Designing a minibinder against a DUF309 domain-containing protein from Bacteriovoracales

Target sequence: MEESGEPQTARLSSSEAFKDSEDYLYAIDLVNQGYFWEAHAYLESLWNEHNRTDDFAILFKAIIKIAAGLLKLEMKQESAFKTHFDRCLELLNELNYEVFCGIEIEDLKVLVSHMLGESFESTPEFFIKLRL

Starting binder sequence: SKKEKEKKARKALKKKLREARKEYDKELKEGAGGKSPREIELDYKKKVRQIFKDYREAEQKIKAQ

Computed backbone of the complex, before any changes:
Amino acid sequence: MEESGEPQTARLSSSEAFKDSEDYLYAIDLVNQGYFWEAHAYLESLWNEHNRTDDFAILFKAIIKIAAGLLKLEMKQESAFKTHFDRCLELLNELNYEVFCGIEIEDLKVLVSHMLGESFESTPEFFIKLRL
Amino acid sequence: SKKEKEKKARKALKKKLREARKEYDKELKEGAGGKSPREIELDYKKKVRQIFKDYREAEQKIKAQ
């Protein structure tokens, strides 16, 4: 369930400090548990706290595309799902890290690419792993 | 009110997730009675899933009022 106002979030100070961001961790939990609209709201707030060109903003937008894509898949809008996941992959390709904000970037790219190559009768489970 | 109950349920959800994360981090750092890191991770995922299950049940109850 969405909060009545937009979330107030704080920017992340560094990739390693992701564990201290309750808002980031909550957003990831929301995506992983199918609360895509709520996840989108938190990630947009985090995205706004960062420049459009920094790597944090790139990651947050990529995850927004995951949430939006999975929502479209629930709505049986497979073309829109693929458009969002294609954009997600483009954004992840801009991140030049092994691990960033607890995410193994190449592993996430593989998962996103796998989803693009499949046809789904129902929304599959999608899980973003955080490396603690 | 409905909105007040929803806000309280959301705050409880966030609190429980925070507590589960803290325990998970502690277990990874210090060990947890012979559990492997993978076992600790799987237990954490199961706990998070249960926390959200409880929240969904509370949300449905509030929505039905």
């Amino acid at each position: 369930m969405e909060e009545s106002g937009e979330p107030q979030t704080a920017r992340l100070s560094s990739s390693e400090a992701f564990k201290d961001s309750e808002d980031y961790l909550y957003a990831i939990d929301l995506v992983n548990q199918g609360y895509f609209w709520e996840a989108h709201a938190y990630l947009e707030s985090l995205w706004n706290e960062h420049n459009r060109t920094d790597d944090f903003a790139i990651l947050f937008k990529a995850i927004i595309k995951i949430a939006a894509g999975l929502l479209k898949l629930e709505m049986k809008q497979e073309s829109a799902f693929k458009t969002h996941f294609d954009r997600c992959l483009e954004l992840l390709n801009e991140l030049n890290y092994e691990v960033f904000c607890g995410i193994e970037i190449e592993d996430l790219k593989v998962l996103v690419s796998h989803m693009l190559g499949e046809s789904f009768e129902s929304t599959p489970e999608f899980f973003i792993k955080l490396r603690l | 009110s409905k909105k007040e109950k929803e806000k309280k349920a959301r705050k409880a959800l966030k609190k429980k997730l925070r507590e589960a994360r803290k325990e998970y981090d502690k277990e990874l750092k210090e060990g947890a009675g012979g559990k492997s890191p993978r076992e600790i991770e799987l237990d954490y995922k199961k706990k998070v899933r249960q926390i959200f299950k409880d929240y969904r049940e509370a949300e449905q109850k509030i929505k039905a009022q």

All structures and outcomes here are computational predictions about the binding interface, not measurements.

Problem 1. Each step mutates the parent, meaning the best design so far. F52L changes a residue in the binder's second helix that packs against target D29, L30, Q33 and Y35. Is it predicted to improve binding, or is it a liability?

Solution. It is a serious liability, and the variant has no reliable modelled pose. Leucine is hydrophobic too, but probably cannot cover this patch as a broad, flat ring does.

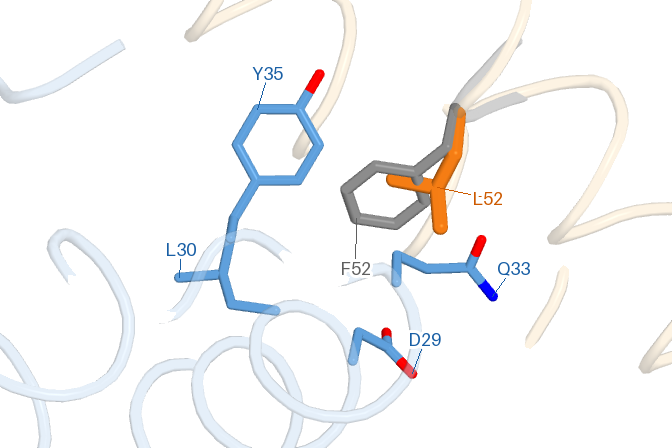
Binder F52L, laid onto the parent's pose, beside target D29, L30, Q33 and Y35, with the old side chain gray, the new one orange and target residues blue. Only one of the repeated predictions is pictured each time, with dashes for its possible hydrogen bonds; the text follows the consensus of the predictions, so the two can differ.

Problem 2. Binder E41, in the second helix, only grazes target K129. In predicted binding, is the E41N variant an improvement or a regression over the parent?

Solution. A large regression, with no dependable placement on the target. Losing a negative charge near the lysine may matter, although so faint a contact hardly explains the size of the drop.

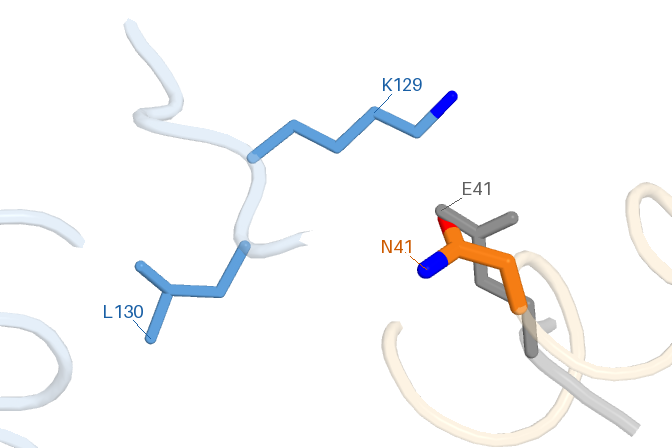
Binder E41N with target K129 and L130.

Problem 3. Binder L13, in the first helix, rests against target Y26. Is the design expected to be a worse binder after L13H?

Solution. No, it is predicted to bind better, and L13H is carried forward. Histidine keeps the packing and adds a hydrogen bond to Y26, so a polar ring seems to suit the tyrosine. Binder F52 now reaches Y26 too, while binder Y55 loses its contact with target Y35 and binder R56 its hydrogen bond to the backbone of target Q33.

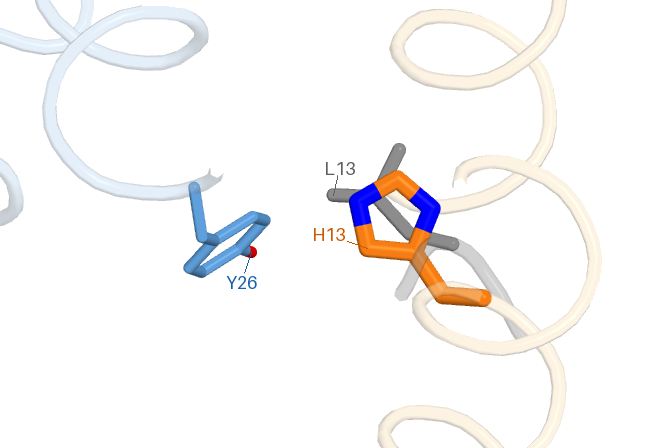
Binder L13H with target Y26.

Problem 4. Binder F52 now lies against target Y26, D29, L30, Q33 and Y35. Does F52V bring about stronger predicted binding than the parent's?

Solution. No, predicted binding weakens sharply, and the pose becomes uncertain. Valine is smaller even than leucine and presumably leaves much of the patch uncovered.

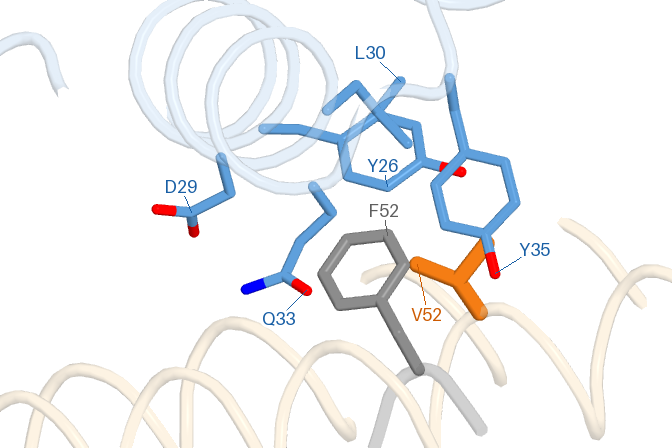
Binder F52V with target Y26, D29, L30, Q33 and Y35.

Problem 5. Binder L17, a helical turn from H13, also packs against target Y26. Does L17V help modelled binding, or hurt it?

Solution. It hurts greatly, leaving no trustworthy pose. Valine may be too short to reach the tyrosine, and its branching next to the backbone is less suited to a helix.

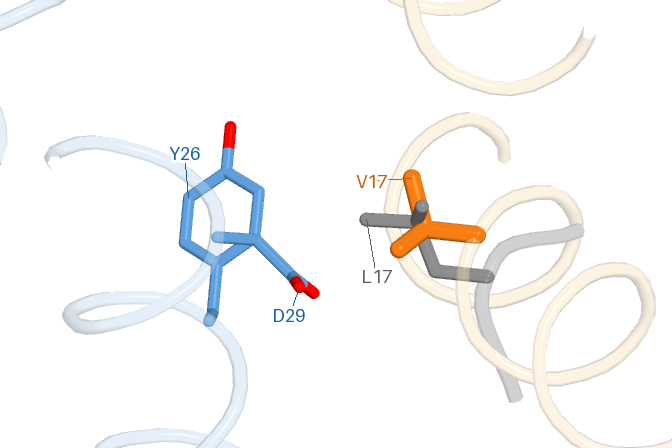
Binder L17V with target Y26 and D29.

Problem 6. Binder K3, near the start of the first helix, makes no lasting contact with the target. Is K3E a gain or a loss in predicted binding?

Solution. Neither; it performs on par, and the parent stays. The glutamate finds no steady partner either, which probably explains why reversing the charge matters so little.

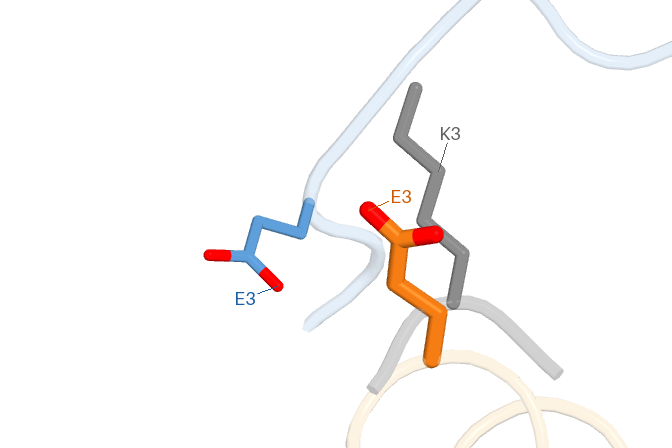
Binder K3E with the target's own E3.

Problem 7. F52I replaces the binder ring that spans target Y26, D29, L30, Q33 and Y35. Is the variant predicted to bind worse than the parent?

Solution. Yes, far worse, and it cannot be placed with confidence. With leucine, valine and isoleucine all falling short, hydrophobicity alone appears insufficient here.

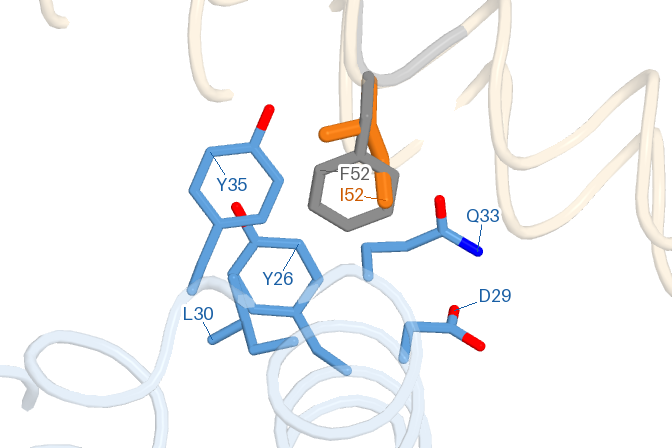
Binder F52I, laid onto the parent's pose, with target Y26, D29, L30, Q33 and Y35.

Problem 8. Binder R49, in the second helix, just brushes target Q33. Does R49D strengthen computed binding?

Solution. No, computed binding weakens, even though the aspartate hydrogen-bonds to Q33 and binder R21 regains an earlier contact with target L132. A likely cost is the exchange of a long, positive side chain for a short, negative one facing an acidic target surface.

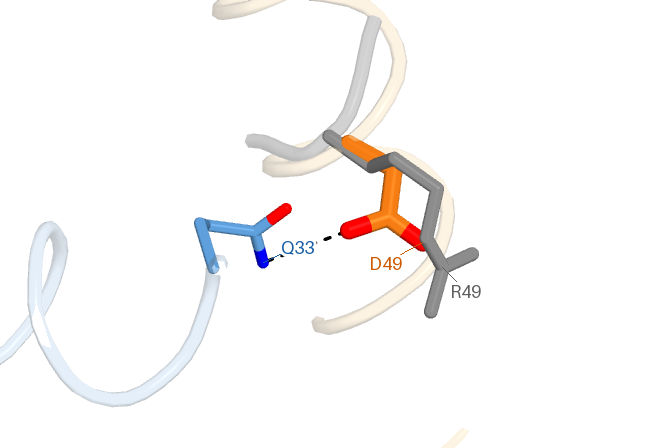
Binder R49D with target Q33.

Problem 9. E41M alters the binder glutamate that lightly touches target K129. Is it expected to improve binding, or is it a liability?

Solution. It is a major liability, and no convincing pose emerges. Methionine offers length where asparagine offered polarity, but neither is charged, which suggests that the negative charge is what counts.

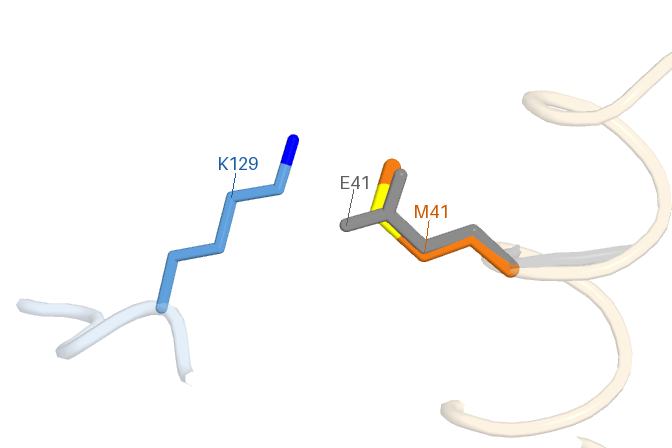
Binder E41M, laid onto the parent's pose, with target K129.

Problem 10. Binder K45, in the second helix, packs against F127 in a target loop. In predicted binding, is K45R an improvement or a regression?

Solution. An improvement, and K45R joins L13H in the parent. Arginine keeps both the charge and the F127 contact, and its flat guanidinium group may sit better against an aromatic ring. Binder R21 also packs on target L132 again, but that happened with R49D too and is unlikely to be the whole explanation.

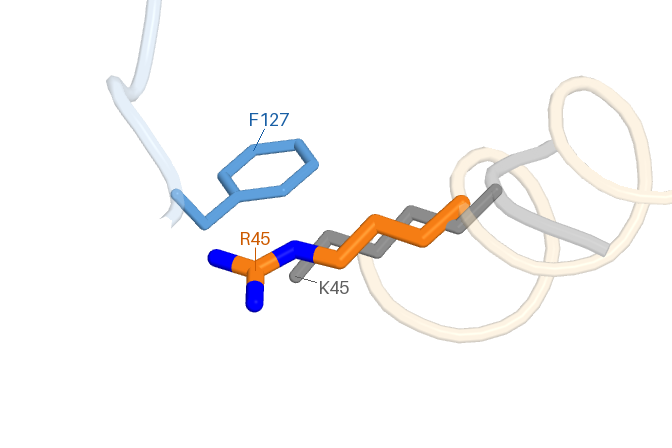
Binder K45R with target F127.

Problem 11. Binder V48, in the second helix, sits against target Q33. Does V48L make a worse binder in the model?

Solution. No, it is predicted to bind about the same, and the parent is kept. Leucine only skims target D29 and Q33, so the extra hydrophobic bulk seems to find little use beside these polar residues.

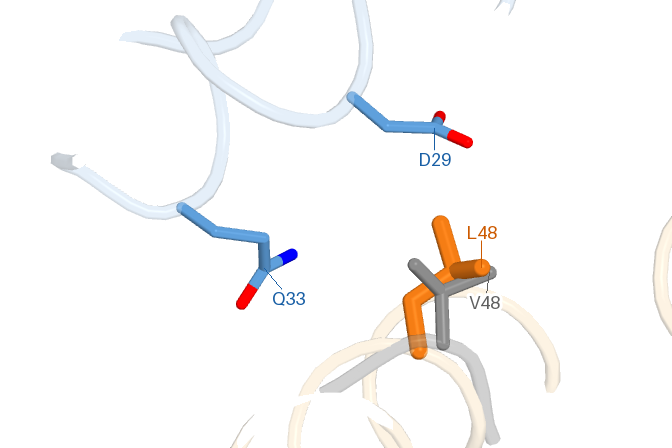
Binder V48L with target D29 and Q33.

Problem 12. Binder Y44, in the second helix, packs against L132, the target's C-terminal residue. Does Y44I bring about stronger predicted binding?

Solution. No, predicted binding is much weaker. Isoleucine holds no steady contact with the target, probably because it lacks the reach of the tyrosine ring.

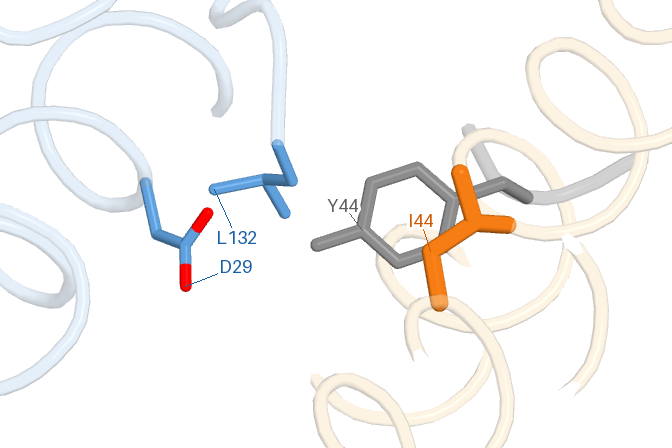
Binder Y44I with target D29 and L132.

Problem 13. V48Q puts an amide in place of the binder valine that touches target Q33. Does it improve modelled binding, or is it a liability?

Solution. Neither; it is neutral, and valine stays. Glutamine packs on Q33 and hydrogen-bonds to both it and target D29. Elsewhere, binder H13 recovers a hydrogen bond to target Y26 that had lapsed, and binder K14 takes over from R18 in packing on target E22. The new bonds may merely repay the cost of shedding water from polar groups.

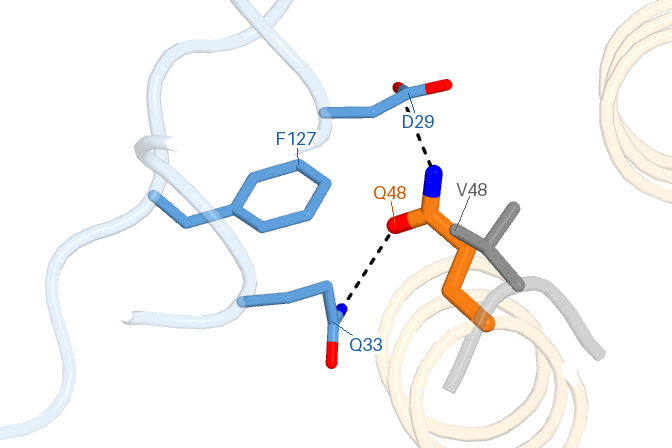
Binder V48Q with target D29, Q33 and F127.

Problem 14. F52Q places a polar side chain where the binder's phenylalanine meets target Y26, D29, L30, Q33 and Y35. Is predicted binding improved or set back?

Solution. It is set back severely, with no well-defined pose. Although the patch includes polar residues, an amide serves no better than the aliphatic replacements, again pointing to the ring's size and shape.

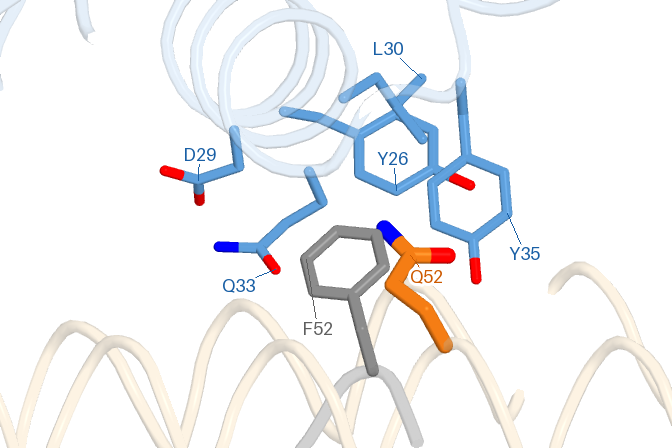
Binder F52Q with target Y26, D29, L30, Q33 and Y35.

Problem 15. In the current parent, binder R49 forms a salt bridge with target E125. Is the design expected to bind worse after R49N?

Solution. Yes, much worse. Asparagine gives up the salt bridge and, like aspartate, hydrogen-bonds to target Q33. Since a neutral replacement also suffers, the loss of arginine's reach and positive charge is a likelier cause than repulsion alone.

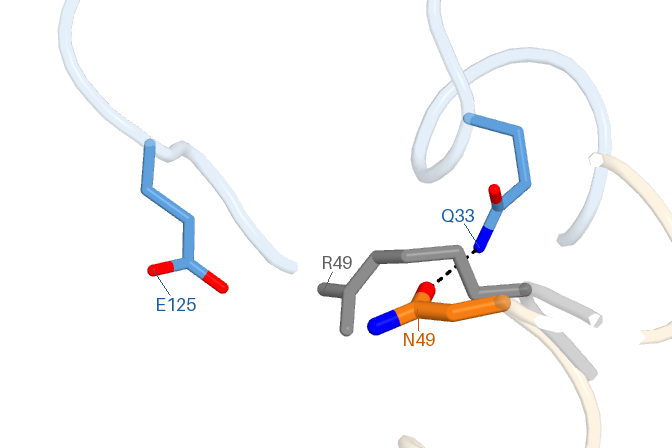
Binder R49N with target Q33 and E125.

Problem 16. Binder D25, in the first helix, forms a salt bridge with target K19. Does D25R bring about stronger predicted binding than the parent's?

Solution. Yes, far stronger binding is predicted, and D25R is carried forward. The K19 bridge is gone, but arginine packs on target L132, and binder R10 gains a salt bridge with target E38. The long side chain probably helps enclose L132, and its charge may better suit the acidic surface.

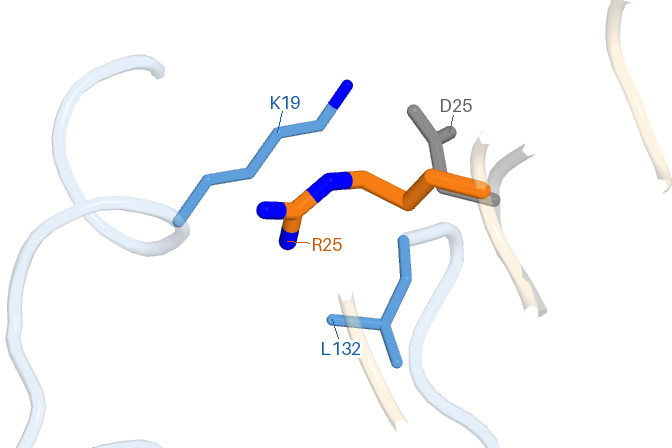
Binder D25R with target K19 and L132.

Problem 17. Binder E41 now packs against target K129 and forms a salt bridge with it. Is E41P predicted to improve binding, or is it a liability?

Solution. It is a liability, and the parent stands. Proline makes no steady target contact, and the bridge from binder R10 to target E38 also disappears. As with asparagine and methionine, the missing negative charge is a plausible cause, and proline may strain the helix as well.

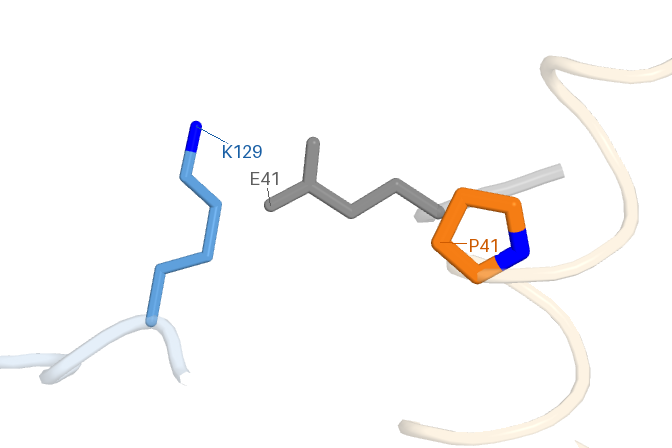
Binder E41P with target K129.

The best design overall is L13H/D25R/K45R, which has a confidently modelled interface and is predicted to bind far better than the starting design.

Final binder sequence: SKKEKEKKARKAHKKKLREARKEYRKELKEGAGGKSPREIELDYRKKVRQIFKDYREAEQKIKAQ

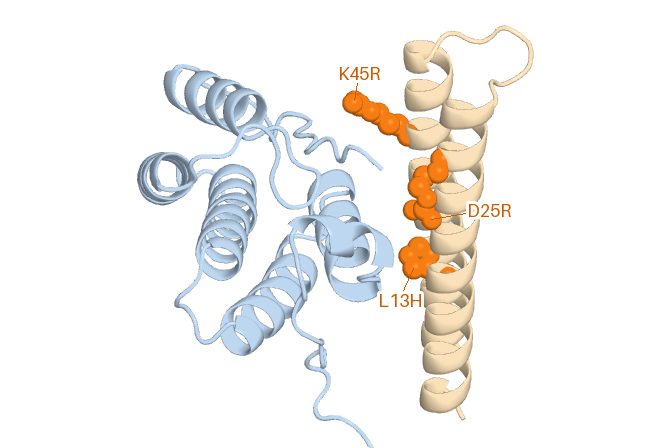
The whole final complex, with the target pale blue, the binder pale orange and the side chains that differ from the start as orange spheres.

Against this target, the predictions favor phenylalanine at binder position 52, covering target Y26, D29, L30, Q33 and Y35, with leucine at 17 and histidine at 13 also gathered around Y26. Near the target's C-terminus they favor side chains with reach: tyrosine at binder 44 and arginine at 25 against L132, and arginine at 45 against F127.

The favored charges mostly complement an acidic surface. Binder R49 pairs with target E125, and the untested binder R10, R18 and R21 form salt bridges among target E38, E22 and D29. Binder 41 is the exception, where glutamate pairs with target K129.

Binder positions 3 and 48 tolerate the mutations tried, without gain. The predictions argue against giving up the rings at 44 and 52, shortening the side chain at 17, removing the charge at 41, or trading the arginine at 49 for a short polar residue, even one that adds a hydrogen bond.